Client: The target is a bacterial mannose-6-phosphate isomerase of the cupin superfamily.

Target sequence: MSEAVVSPVQRVRTVPKPWGHEEIFALVEGRFCGKTLHVKAGHSLSLQYHEVKEEVIAVQSGNALVEVGPDATALTELRLGPGDSLHLPPGMVHRVTAIDDLVLLEASTTELDDVVRLEDRYGREGTSAP

Starting nanobody: QVQLQESGGGSVQAGGSLRLSCVASGSILDILLMDWYRQAPGKQRELVAGILSSGSATYGDFVKGRFTISRDNAKNTVYLQMDSLKPEDTAVYYCAALIRITAPFAERYWGHGTQVTVSS

Consultant: Every structure here, and every gain, loss or tie, is computed rather than measured.

Client: Numbering sequentially along each chain, the first step changes the nanobody's serine 56 to arginine, in CDR2. What happens?

Consultant: By the model, binding is about as likely as before. Ser56 has no steady contact, while arginine hydrogen-bonds to the backbone of target Glu77. Losses elsewhere, including binder Arg100's salt bridge to target Glu67, may cancel that gain. The starting design remains the baseline.

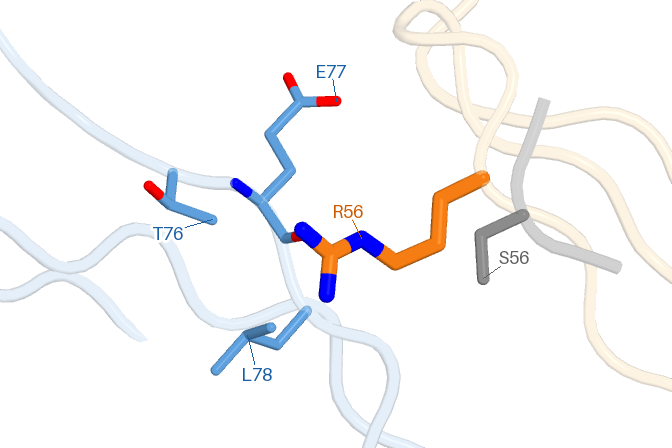
Serine 56 to arginine near target Thr76, Glu77 and Leu78, with the old side chain gray, the new orange and the target blue. Each close-up shows one of several predicted models, with close polar atoms joined by dashes; the text counts only contacts that most of the models share.

Client: What about leucine 32 to glycine and aspartate 35 to proline in CDR1, with arginine 108 to lysine in CDR3?

Consultant: The model finds this far less likely to bind. Originally Leu32 rests against target Leu65, Asp35 forms a salt bridge with target Arg79, and Arg108 contacts target Ile99. The variant has no reliable placement, and no single mutation can be blamed. All are dropped.

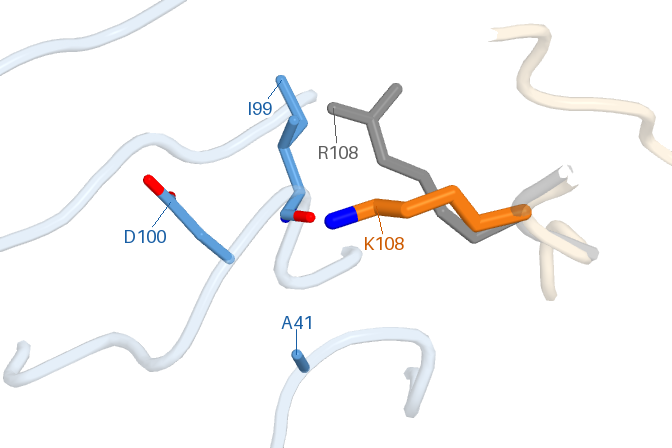
Arginine 108 to lysine, overlaid on the earlier pose, near target Ala41, Ile99 and Asp100.

Client: And glycine 50 to arginine, serine 53 to alanine and alanine 106 to isoleucine?

Consultant: Predicted binding becomes much less likely, so the baseline stays. Alanine cannot make Ser53's side-chain hydrogen bond to target Glu77, and Gly50 lies near target Arg79, where another arginine could be repelled. Ala106's backbone had bonded to target Arg121. Without a credible pose, the cause remains open.

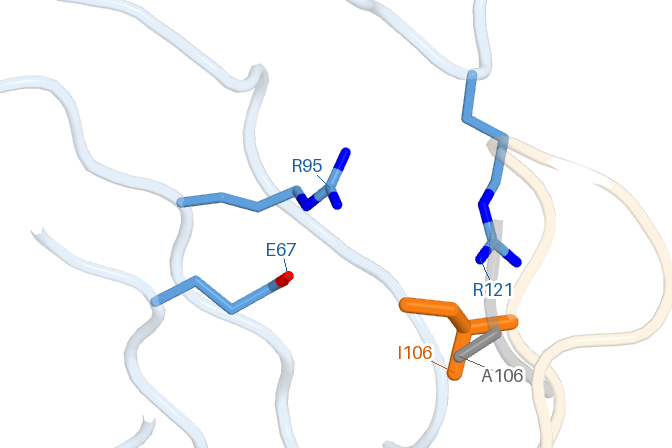
Alanine 106 to isoleucine, overlaid on the earlier pose, near target Glu67, Arg95 and Arg121.

Client: Next is phenylalanine 105 to tyrosine, in CDR3.

Consultant: This design is more likely to bind, by the model, and becomes the baseline. The ring leaves target Asp120 and Arg121 for His43 as the nanobody shifts. Binder Ser54 gains hydrogen bonds to target Glu77, and binder Leu52 meets target Leu65 as Leu33 and Leu98 leave it. Arg100's salt bridge goes. The added hydroxyl may favor this new seating.

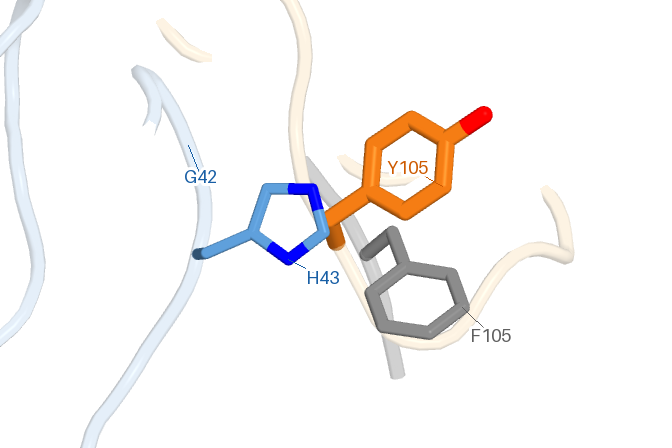
Phenylalanine 105 to tyrosine near target Gly42 and His43, with the old binder overlaid on the new pose.

Client: How does serine 56 to arginine fare on this baseline?

Consultant: The predicted chance of binding hardly moves. Serine only grazes target Glu77, whereas arginine bonds to its backbone and lies against target Leu78. Fixing a long, flexible side chain in place may cost what those contacts earn. Serine stays.

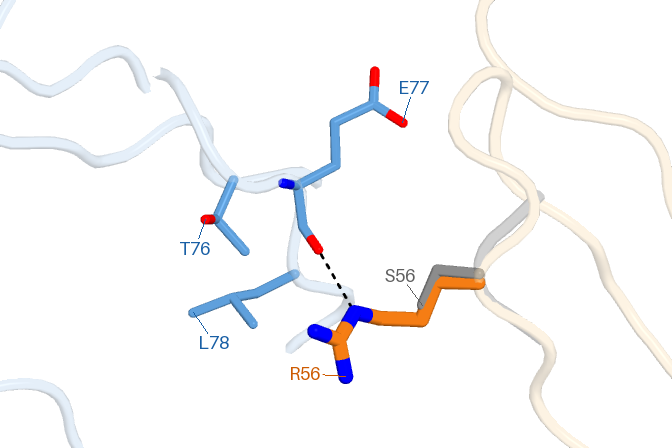
Serine 56 to arginine beside target Thr76, Glu77 and Leu78.

Client: What does tyrosine 105 to serine do?

Consultant: It leaves binding about equally likely in the model. Serine sits against target His43 just as tyrosine does, which suggests that this contact needs no large ring. The baseline keeps tyrosine.

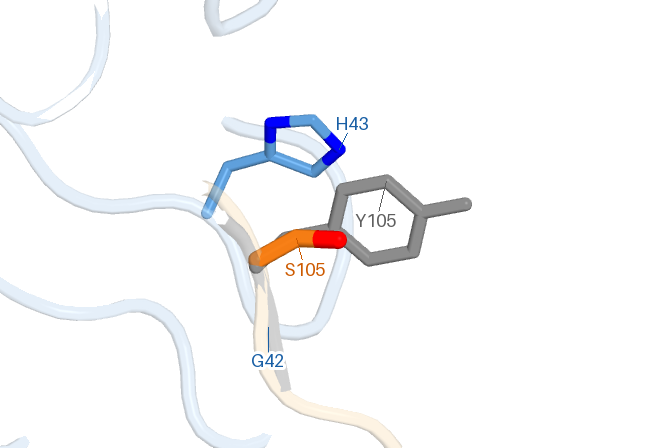
Tyrosine 105 to serine beside target Gly42 and His43.

Client: And leucine 32 to isoleucine?

Consultant: By the model, the nanobody is far less likely to bind. Isoleucine scarcely reaches target Leu65, and the pose moves, costing binder Leu52 its contacts with target Glu77 and Leu78, and Ser54 its backbone bond. Isoleucine is similarly hydrophobic but branches nearer the backbone, so shape probably matters here. Leucine is retained.

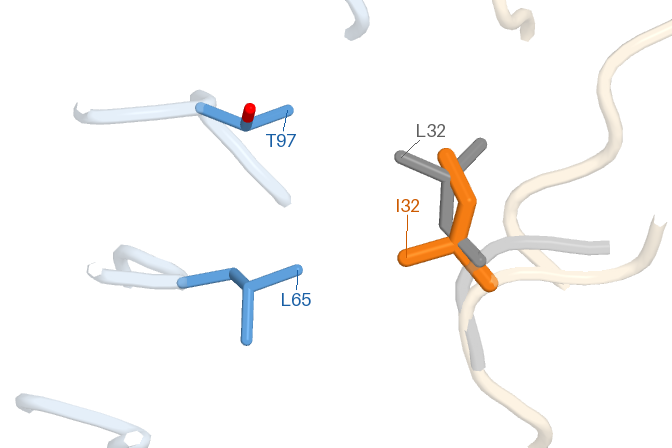
Leucine 32 to isoleucine near target Leu65 and Thr97.

Client: What follows from serine 54 to aspartate, in CDR2?

Consultant: Binding is predicted to be much less likely. Ser54 hydrogen-bonds to target Glu77 through both backbone and side chain, while the aspartate variant finds no dependable pose. Repulsion between two neighboring carboxylates is a plausible cause. The mutation is discarded.

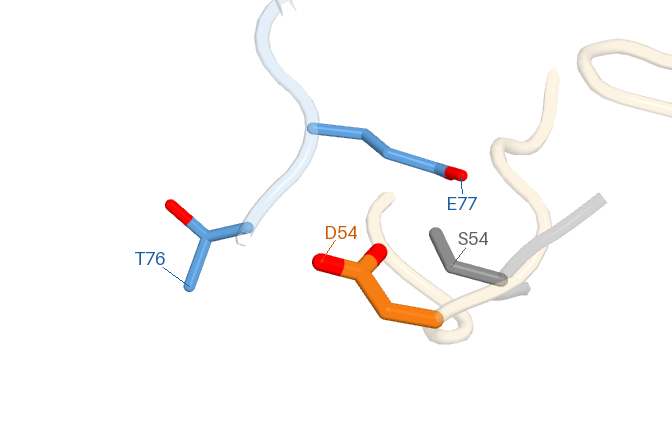
Serine 54 to aspartate near target Thr76 and Glu77.

Client: How about alanine 106 to serine, in CDR3?

Consultant: That makes binding less likely, by the model. In the baseline, Ala106 shares a backbone-to-backbone hydrogen bond with target Gly42. Serine only brushes that area, and binder Ser54 and Leu98 lose contacts with target Glu77 and Ile99, respectively. Even a little extra bulk may disturb the close backbone approach, so alanine remains.

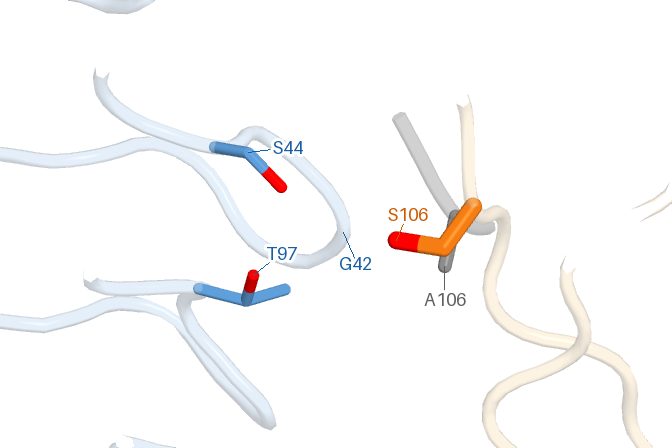
Alanine 106 to serine near target Gly42, Ser44 and Thr97, with the old binder overlaid on the new pose.

Client: And tyrosine 105 to histidine?

Consultant: The model rates it neither more nor less likely to bind, and tyrosine stays. Histidine also leans on target His43. Since tyrosine, serine and histidine fare alike, and phenylalanine trails tyrosine, a polar group may matter more than size.

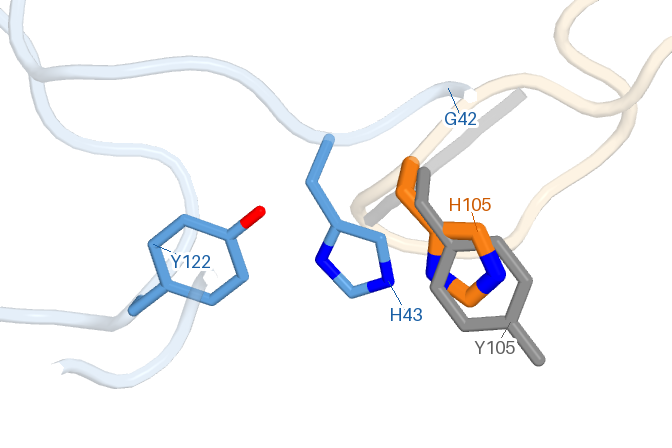
Tyrosine 105 to histidine near target Gly42, His43 and Tyr122.

Client: Now take aspartate 35 to glutamate, glycine 50 to tryptophan and serine 54 to histidine together.

Consultant: The modelled likelihood of binding falls steeply, and none is kept. No trustworthy pose emerges. All three enlarge side chains facing the target strand that holds Glu77 and Arg79, so crowding could disrupt Asp35's salt bridge and Ser54's hydrogen bonds. Their separate effects are unknown.

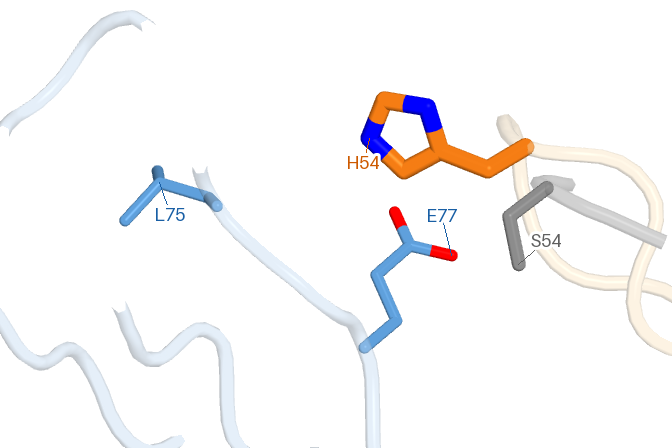
Serine 54 to histidine near target Leu75 and Glu77.

Client: What about alanine 106 to proline?

Consultant: It is less likely to bind, the model says, so the baseline holds. The backbone bond to target Gly42 disappears, the pose shifts, and binder Ser54 loses its bonds to target Glu77. Binder Tyr105 gains contacts with target Arg121, apparently too little to compensate. Like serine, proline may fit this spot less well than compact alanine.

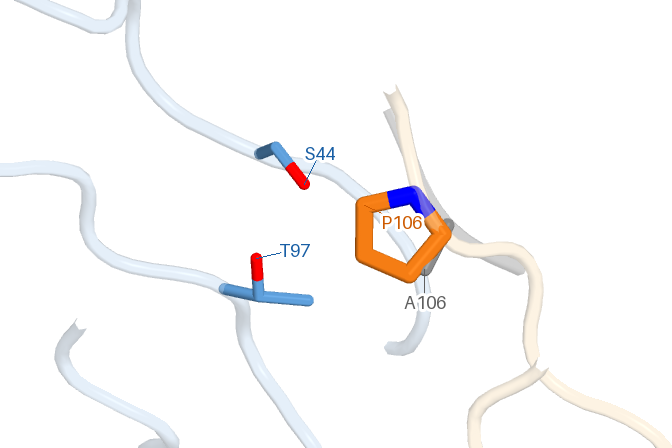
Alanine 106 to proline near target Ser44 and Thr97, with the old binder overlaid on the new pose.

Client: And proline 104 to aspartate, also in CDR3?

Consultant: By the model, binding becomes more likely, and this is the new baseline. Proline lies against target Arg121 and Tyr122. Aspartate keeps those contacts, bonds to Arg121's backbone and pairs its own backbone with target Ser44's. In the shifted pose, binder Arg100 bonds to Ser44 and regains its salt bridge to target Glu67.

These gains seem to outweigh the loss of Ser54's bonds and the like charges nearby: Asp104 by target Asp120, and Arg100 by target Arg95. The benefit may come from freeing the backbone of proline's ring more than from adding charge.

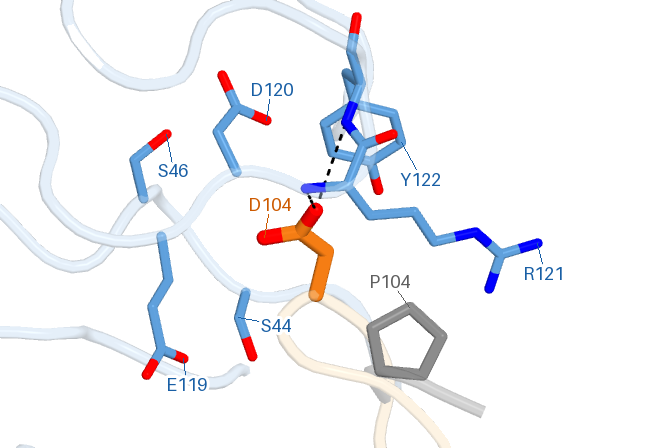
Proline 104 to aspartate near target Ser44, Asp120, Arg121 and Tyr122, with the old binder overlaid on the new pose.

Client: What of leucine 33 to methionine, alanine 103 to threonine and arginine 108 to valine?

Consultant: Together they make binding far less likely in the model and are set aside. Met33 keeps leucine's contact with target Ile99 and adds Arg79. However, Thr103 lacks alanine's backbone bond to target Arg95, and Val108 gives up arginine's hydrogen bond and packing at Ile99. Either loss could contribute, but neither is isolated.

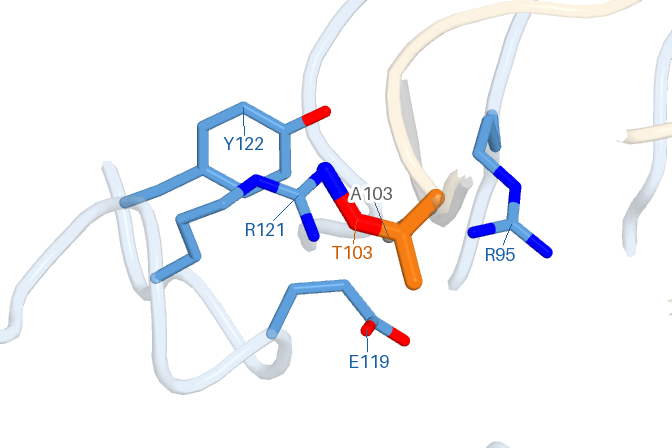
Alanine 103 to threonine near target Arg95, Glu119, Arg121 and Tyr122.

Client: And serine 54 to asparagine, isoleucine 101 to arginine and arginine 108 to methionine?

Consultant: This combination is more likely to bind, by the model, and all three enter the baseline. Where serine now only skims target Glu77, Asn54 bonds to its backbone and to target Thr76, without aspartate's charge. Arg101 reaches target Pro130, whereas isoleucine had no lasting contact, and binder Leu52 gains target Arg79. Met108 largely lets go of target Ile99, so that contact looks dispensable here. The credit cannot be divided.

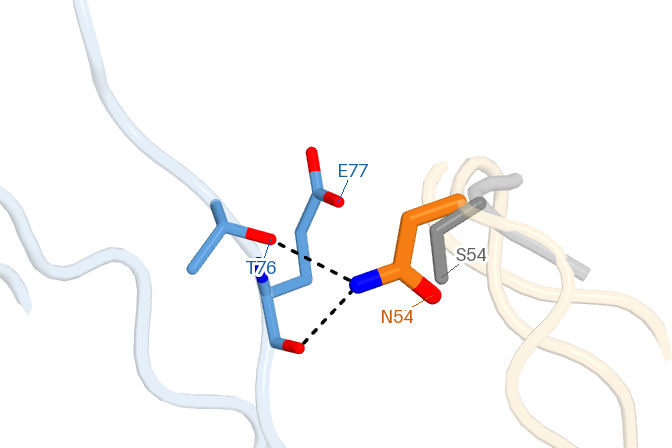
Serine 54 to asparagine beside target Thr76 and Glu77.

Client: What happens with aspartate 35 to leucine?

Consultant: The model makes it much less likely to bind, and aspartate stays. Leucine is similar in size but uncharged, so the salt bridge to target Arg79 vanishes. Binder Leu32 also loses target Leu65, suggesting that the charge pair helps position CDR1.

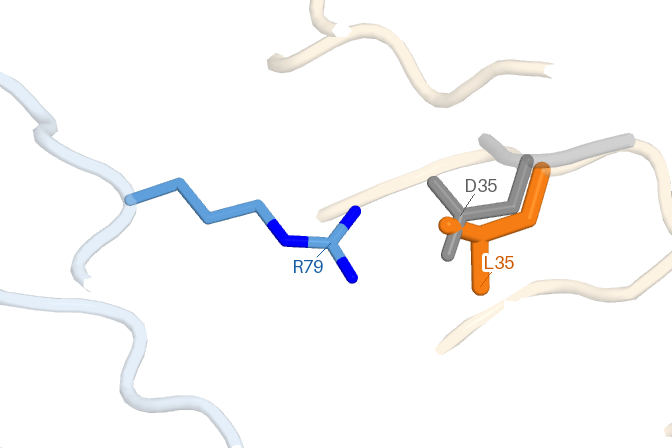
Aspartate 35 to leucine beside target Arg79.

Client: Which design comes out best overall?

Consultant: The one carrying Asn54, Arg101, Asp104, Tyr105 and Met108. By the model it is far more likely to bind than the start, and its interface is confidently predicted.

Final sequence: QVQLQESGGGSVQAGGSLRLSCVASGSILDILLMDWYRQAPGKQRELVAGILSNGSATYGDFVKGRFTISRDNAKNTVYLQMDSLKPEDTAVYYCAALIRRTADYAEMYWGHGTQVTVSS

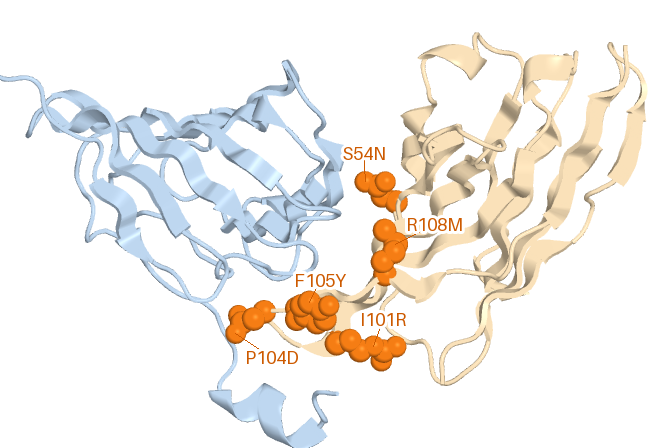
The final complex, with the target pale blue, the nanobody pale orange and side chains that differ from the start as orange spheres.

Client: So what does this target want from a binder?

Consultant: The predictions favor aspartate at binder position 35 against target Arg79, and leucines at 32, 33 and 52 covering the target's hydrophobic Leu65, Ile99 and Leu78. Neutral hydrogen-bonding side chains, Ser53 and Asn54, suit target Thr76 and Glu77.

In CDR3, they favor Arg100 pairing with target Glu67, and backbone bonds from Ala103, Asp104 and Ala106 to target Arg95, Ser44 and Gly42, respectively. Position 105 accepts polar side chains of varied size against target His43, while arginine at 56 brings no clear gain.

They weigh against isoleucine at 32, removing the charge at 35, aspartate at 54, proline at 104, and serine or proline at 106. Bulk at 50 is also suspect, though it appears only alongside other mutations.